Researcher: The binder covers an exposed strand edge and the neighbouring helix face of a LysR family transcriptional regulator from Flavobacteriia.

The target sequence is: MDEQQAFQIECRVWINSNNESFLGKGRITLLKNIQHYGSISKAAKEMGMSYKKAWSLVSSMNSKFKIPLVIGSVGGTNGGGSCLSETGRSLINIYDSIIDSNQEFLKNELQKLDIIA

The starting minibinder is: DDDDILAINVELRVGDDRFIVSAPEVIKKDDDPDDFPEKARKALRKVLDEFRKRRKEKRDEDEDDD

In silico complex, binder last:
Amino acid sequence: MDEQQAFQIECRVWINSNNESFLGKGRITLLKNIQHYGSISKAAKEMGMSYKKAWSLVSSMNSKFKIPLVIGSVGGTNGGGSCLSETGRSLINIYDSIIDSNQEFLKNELQKLDIIA
Amino acid sequence: DDDDILAINVELRVGDDRFIVSAPEVIKKDDDPDDFPEKARKALRKVLDEFRKRRKEKRDEDEDDD
Repeated sequence: MDEQQAFQIECRVWINSNNESFLGKGRITLLKNIQHYGSISKAAKEMGMSYKKAWSLVSSMNSKFKIPLVIGSVGGTNGGGSCLSETGRSLINIYDSIIDSNQEFLKNELQKLDIIA
Repeated sequence: DDDDILAINVELRVGDDRFIVSAPEVIKKDDDPDDFPEKARKALRKVLDEFRKRRKEKRDEDEDDD
């Protein structure tokens, strides 16, 4: 009972498309920030990411889906903005559900193994 | 068909030993997205089973725990 040995256990979940990285924590966070700020540029700044890199990730995700995940708002008062398609919003919800289910399952299994408190 | 294949990957890293075990679960075109959390749990179960197996084998090999 007084064993104080603890493992540092990190669990990562990501989704590949045709053996290429598609969705992971970084890309989902980018999608969430685009939804929140309405702008790829603002989302990139929030994440400490260059606009060029953020645009590259958006383009990559959009090219892998038949329906774009990020769409432009053309003709707005300040030019174009960005928002998520319904598919983009659904993927965020699905990914978050996977993460929540995995974290709960992992916690329960590690307690059975007496690895964490 | 090639664009319909998604794989859910789960990876564990345990301490400095880097027990990186990946057990992808394939998502088919007709799969219901409501099943994805269960598929991810299946992947995680496989990774945990491998981790448990490797931990037991390491303990047996050392035999100096006494």

How do they fit together?

Modeller: The binder's first strand pairs with the target strand running from E10 to N16, while its helix lies across target I94, I98, F105 and L106. All structures and binding effects here come from computed models of the complex, not from measurements.

Researcher: What does I5->N do in the binder's opening loop?

Modeller: The modelled interaction stays about the same, so the starting design remains the running best. Binder I5 makes a backbone hydrogen bond with target N18. The asparagine cannot be placed reliably, so whether that bond survives is unclear.

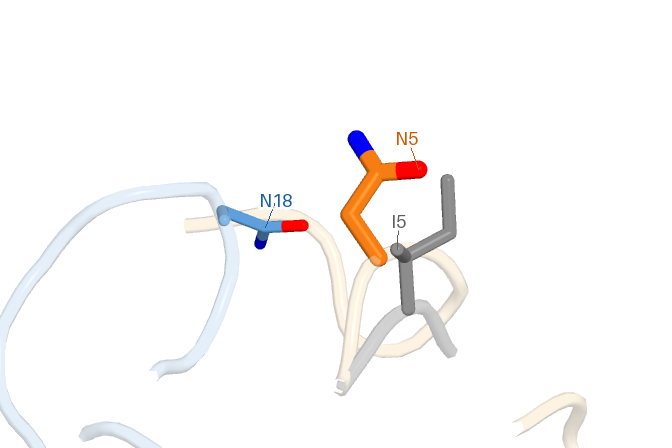
I5->N near target N18, with the variant laid onto the earlier pose, the old side chain gray, the new one orange and the target residue blue. In every panel, a dashed line is a polar contact in that particular model; a bond that most other predictions lack is treated as absent in the text.

Researcher: And R41->N, in the helix?

Modeller: The modelled interaction gets stronger, and the mutation is kept. Arginine hydrogen bonds to target S101 and rests against F105. Asparagine does both and adds a hydrogen bond to target N102, which suggests that a short amide suits this polar patch.

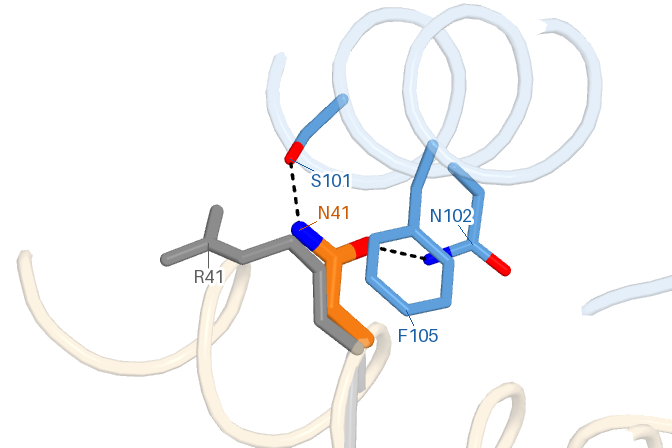
R41->N with target S101, N102 and F105.

Researcher: What about A7->E/L12->I/R13->K, along the first strand?

Modeller: This variant strengthens the modelled interaction and becomes the running best. Binder positions 7 and 13 keep their backbone bonds to target N16 and E10, and position 12 still touches target I9. The lysine, like the arginine, sits near the positive target R12. These unchanged contacts do not explain the gain.

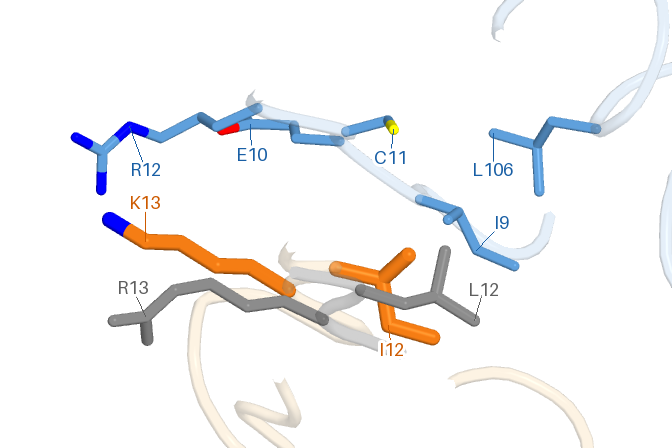
R13->K and L12->I with target I9, E10, C11, R12 and L106.

Researcher: How does E7->S/P37->I/N41->Q/R52->K fare?

Modeller: The modelled interaction gets much weaker, and the variant is dropped. In the running best, binder N41 bonds to target S101 and N102, P37 touches target S97 and I98, and R52 forms a salt bridge with target E109. The variant has no dependable placement, so no single mutation can be blamed.

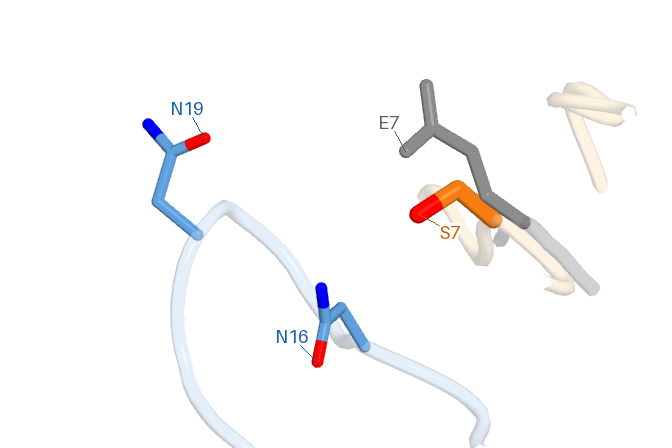
E7->S with target N16 and N19.

Researcher: And I5->K/E7->S/A40->L/N41->Q?

Modeller: It gives a far weaker modelled interaction and is not kept. Beforehand, binder I5 and E7 pair with the backbone of target N18 and N16, while A40 and N41 both bond to target N102. Larger residues at 40 and 41 might crowd the helices, but the new arrangement is too uncertain to tell.

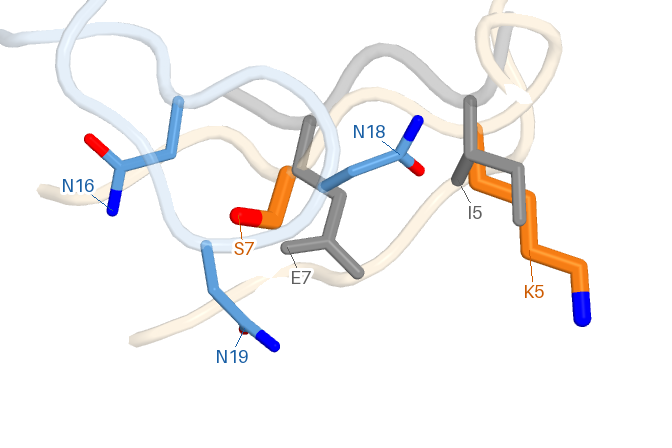
I5->K and E7->S with target N16, N18 and N19.

Researcher: What happens with D3->E/E11->I/N41->L/F51->L?

Modeller: The modelled interaction weakens sharply, leaving the running best unchanged. Binder D3 and F51 only graze the target, but E11 forms a salt bridge with target R12, and N41 supplies hydrogen bonds. Hydrocarbon side chains can do neither, a plausible cost, although the variant yields no trustworthy pose to inspect.

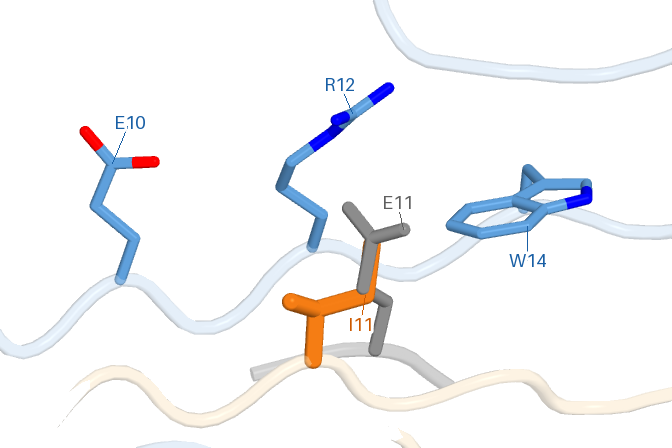
E11->I with target E10, R12 and W14.

Researcher: What about L6->F/I8->T/L44->I/L48->P, across strand and helix?

Modeller: The modelled interaction is weaker, so these are set aside. Binder F6 adds contacts with target I15 and F22, T8 meets target I15, and position 44 trades target F105 for V13. However, binder I12 and V14 both lose target I9. P48 still reaches the target, but a mid-helix proline lacks a backbone hydrogen bond donor and may strain the binder.

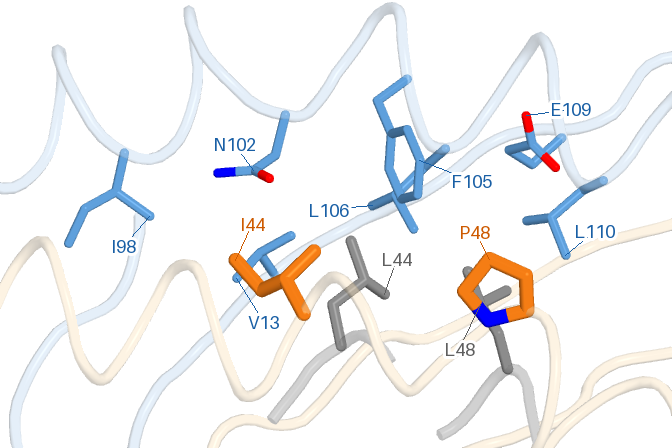
L44->I and L48->P, with the old binder laid onto the new pose, among target residues including V13, N102, F105, L106 and E109.

Researcher: And I5->L/R45->H/R52->K?

Modeller: The modelled interaction becomes much weaker, and none is retained. Both binder arginines form salt bridges with target E109. Their replacements still touch target F105 and L113 but lose those bridges, even though lysine is also positive. Binder positions 4 and 5 lose their hydrogen bonds to target N18 too, so the interface appears to loosen at both ends.

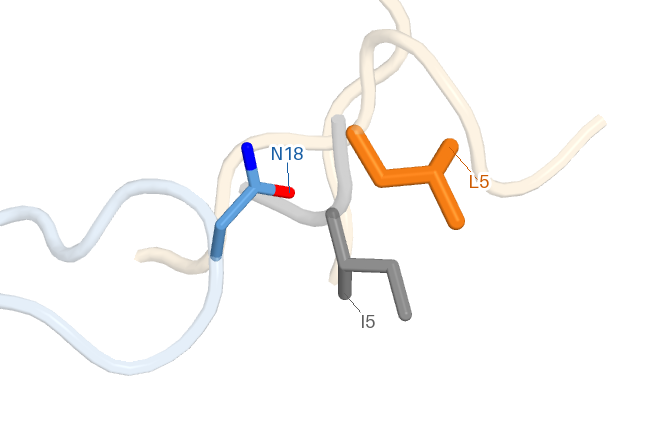
I5->L with target N18.

Researcher: What comes of E7->R/P24->G/F36->L/K46->I?

Modeller: A stronger modelled interaction, and all four carry forward. Binder R7 keeps the backbone bond to target N16, and positions 24 and 46 make no lasting contact. L36 holds target I98 but gives up I94, while binder I8 settles against target V13, I15 and I98. That packing may outweigh losses such as the bridge from binder R52 to target E109.

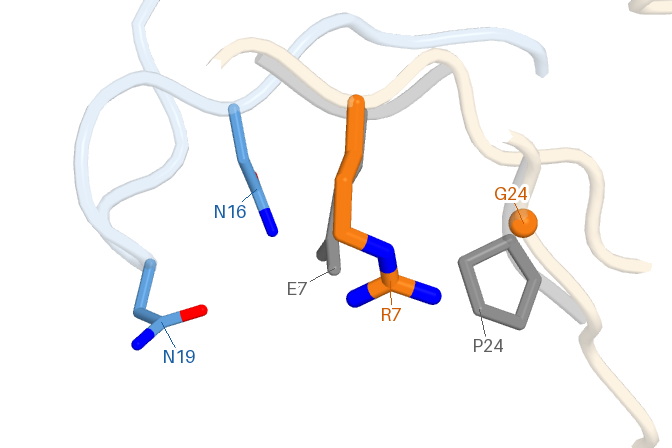
E7->R and P24->G, with target N16 and N19.

Researcher: How about I8->R/N9->D/E11->K/L36->F?

Modeller: The modelled interaction is far weaker, and the running best stands. With no reliable pose, the reasons are inferences. Arginine would put a charge where binder I8 meets hydrophobic target residues, and lysine would turn binder E11's attraction to target R12 into repulsion.

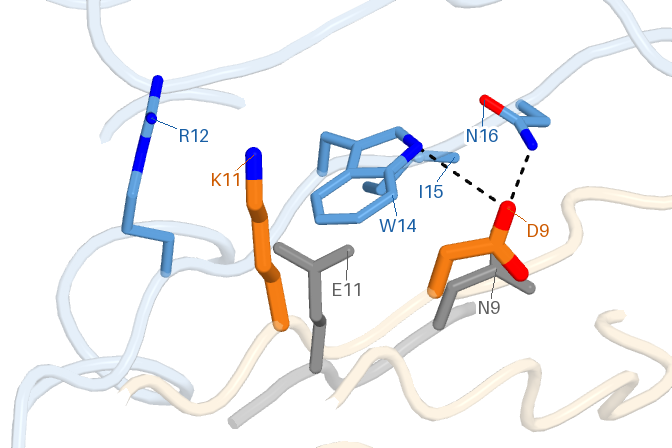
N9->D and E11->K with target R12, W14, I15 and N16.

Researcher: And G15->P/D17->V/R18->G/D64->L?

Modeller: Together they make the modelled interaction stronger, giving a new running best. Binder V17 lies against target F7, where aspartate had no stable contact. Proline loses position 15's backbone bond to target Q8, but binder D16 now bonds to that backbone. Positions 18 and 64 stay off the interface. Covering the aromatic ring plausibly helps, though this variant does not isolate it.

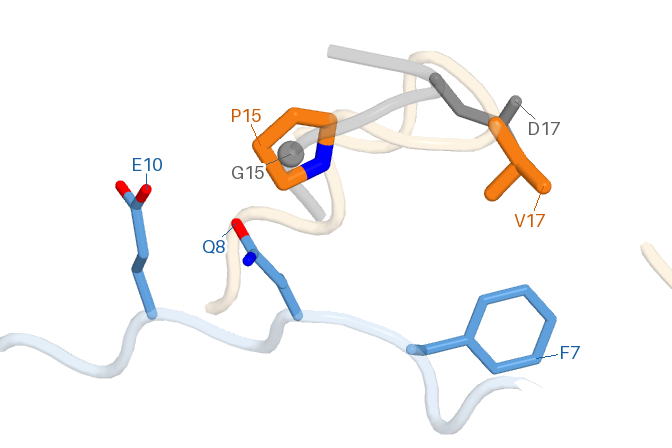
G15->P and D17->V with target F7, Q8 and E10.

Researcher: What does I5->E/R7->E/A40->L do?

Modeller: It greatly weakens the modelled interaction and is discarded. Binder I5 and R7 pair with target N18 and N16, and A40 just brushes target I98 and N102; where their replacements sit is unresolved. An earlier running best carries E7, so suspicion falls more on the other two mutations.

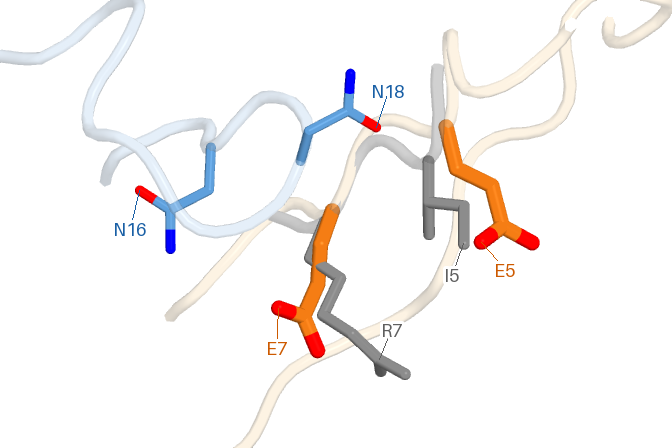
I5->E and R7->E with target N16 and N18.

Researcher: What about A40->L alone?

Modeller: The modelled interaction gets much weaker, so alanine stays. Leucine reaches target V13 and I98, but binder N41 loses its bond to target N102, and binder I12 and K13 lose their packing against target I9 and E10. The extra bulk probably disturbs the fit beyond its own site.

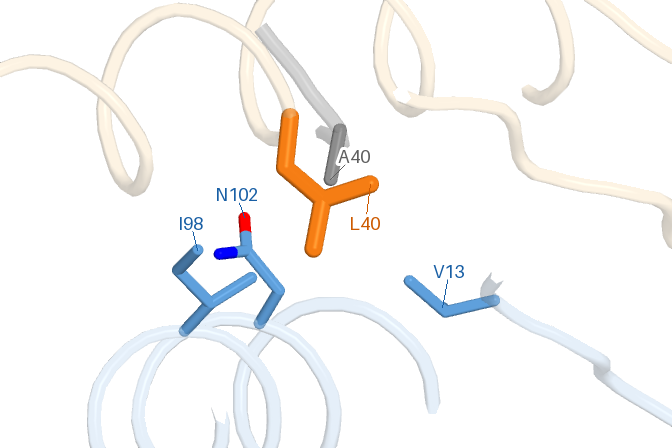
A40->L with target V13, I98 and N102.

Researcher: And D1->G/P37->I/L44->N?

Modeller: The modelled interaction gets stronger, and this variant takes over as the running best. The binder shifts on the target. Position 37 moves from target I98 to I94, and position 44 leaves target F105 and L106 to touch I98 and hydrogen bond with N102. Binder L6 gains target I15 and K64, and V10 gains target I98, while binder I8 and I12 shed some contacts. Position 1 stays clear. The gain may belong to the new seating as a whole.

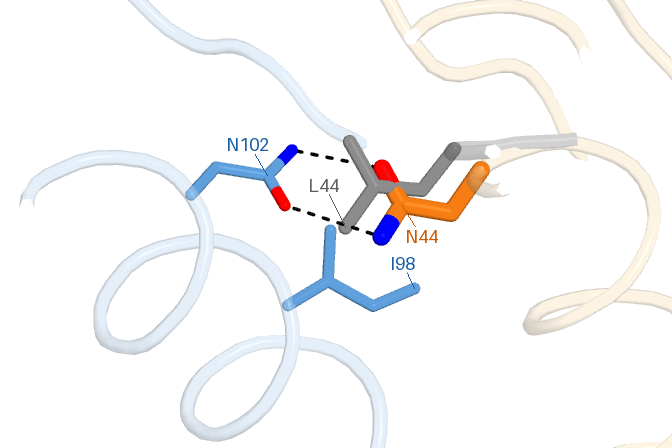
L44->N with target I98 and N102, the old binder laid onto the new pose.

Researcher: What happens with V17->T, in the loop after the first strand?

Modeller: The modelled interaction weakens, and valine is retained. Threonine is similar in size but swaps a methyl for a hydroxyl, and the contact with target F7 disappears. Binder D16 also loses its bond to target Q8, and V14 loses target L110. This spot seems to prefer a nonpolar side chain.

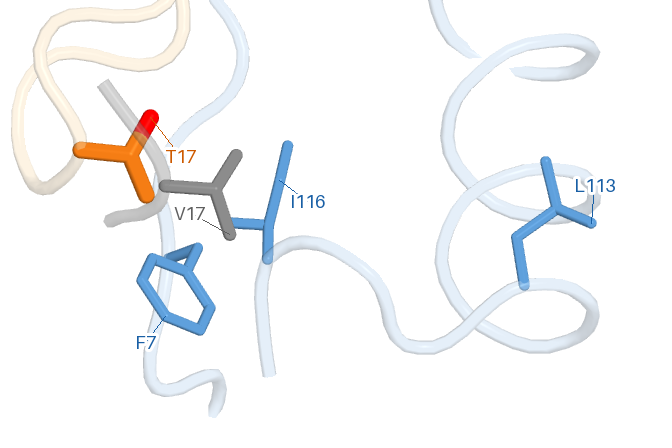
V17->T with target F7, L113 and I116.

Researcher: How does I8->V/D16->F/R55->Q compare?

Modeller: Its modelled interaction is much weaker, so it is not adopted. Binder V8 still touches target I15, but F16 loses aspartate's bond to target Q8, and binder positions 14, 16 and 17 all come off target F7. Glutamine keeps target L113 while losing R55's salt bridge with target E109. Either set of losses could matter.

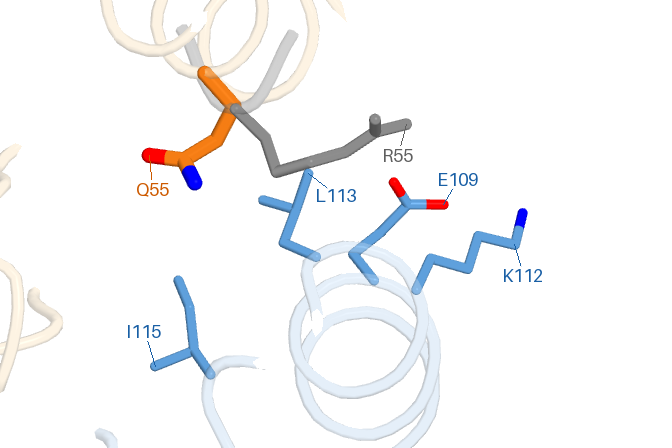
R55->Q with target E109, K112, L113 and I115.

Researcher: And N9->S/A40->K/N41->H?

Modeller: The modelled interaction gets far weaker, and the running best holds. Before the change, binder N9 pairs with and lies against target W14, A40 meets target I94, and N41 skims target I98. The variant cannot be positioned with confidence. Crowding by lysine would fit the leucine result at 40, but the other mutations may contribute.

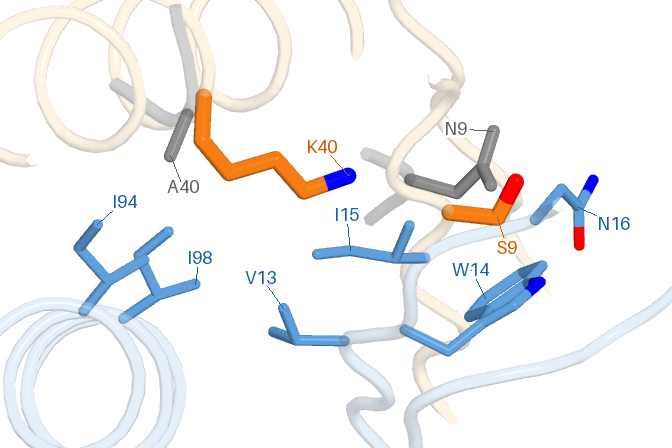
N9->S and A40->K, with the variant laid onto the earlier pose, near target V13, W14, I15, N16, I94 and I98.

Researcher: Which design is best overall?

Modeller: The one carrying D1->G/A7->R/L12->I/R13->K/G15->P/D17->V/R18->G/P24->G/F36->L/P37->I/R41->N/L44->N/K46->I/D64->L. Its modelled interaction is far stronger than the starting design's, and its interface is predicted with confidence.

Its sequence is: GDDDILRINVEIKVPDVGFIVSAGEVIKKDDDPDDLIEKANKANRIVLDEFRKRRKEKRDEDELDD

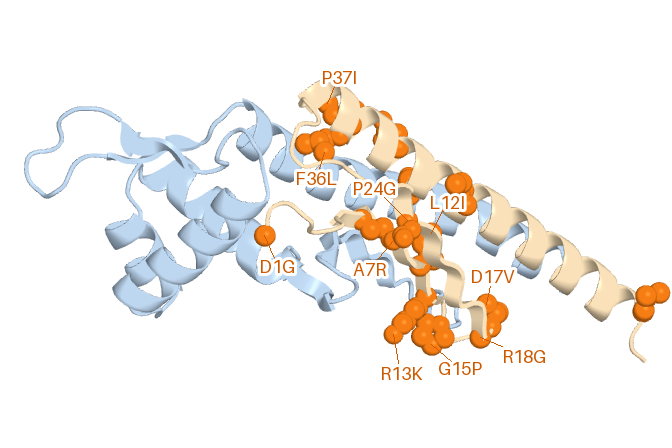
The whole final complex, with the target pale blue, the binder pale orange and side chains that differ from the start as orange spheres.

Researcher: What does this target want from a binder?

Modeller: The predictions favor a strand whose backbone, at binder positions 5, 7, 9, 11 and 13, pairs with target N18, N16, W14, R12 and E10. Position 7 accepts either charge, while glutamate at 11 complements target R12. Hydrophobic residues at 6, 8, 10 and 12 cover target I15, I98 and L106. In the following loop, they favor aspartate at 16 for the target Q8 backbone and valine at 17 for target F7.

Along the binder helix, the favored pattern is isoleucine at 37 and a small alanine at 40 against target I94, with an asparagine bonding to target N102, from 41 in the earlier pose and 44 in the final one. Binder L48 and F51 cover target F105 and L106, and arginines at 52 and 55 pair with target E109.

The clearest predicted things to avoid are bulk at 40 and a polar residue at 17, each supported by a single mutation. Combined variants argue more tentatively against a charge at 8, replacing E11, a proline at 48, and removing the arginines that reach target E109.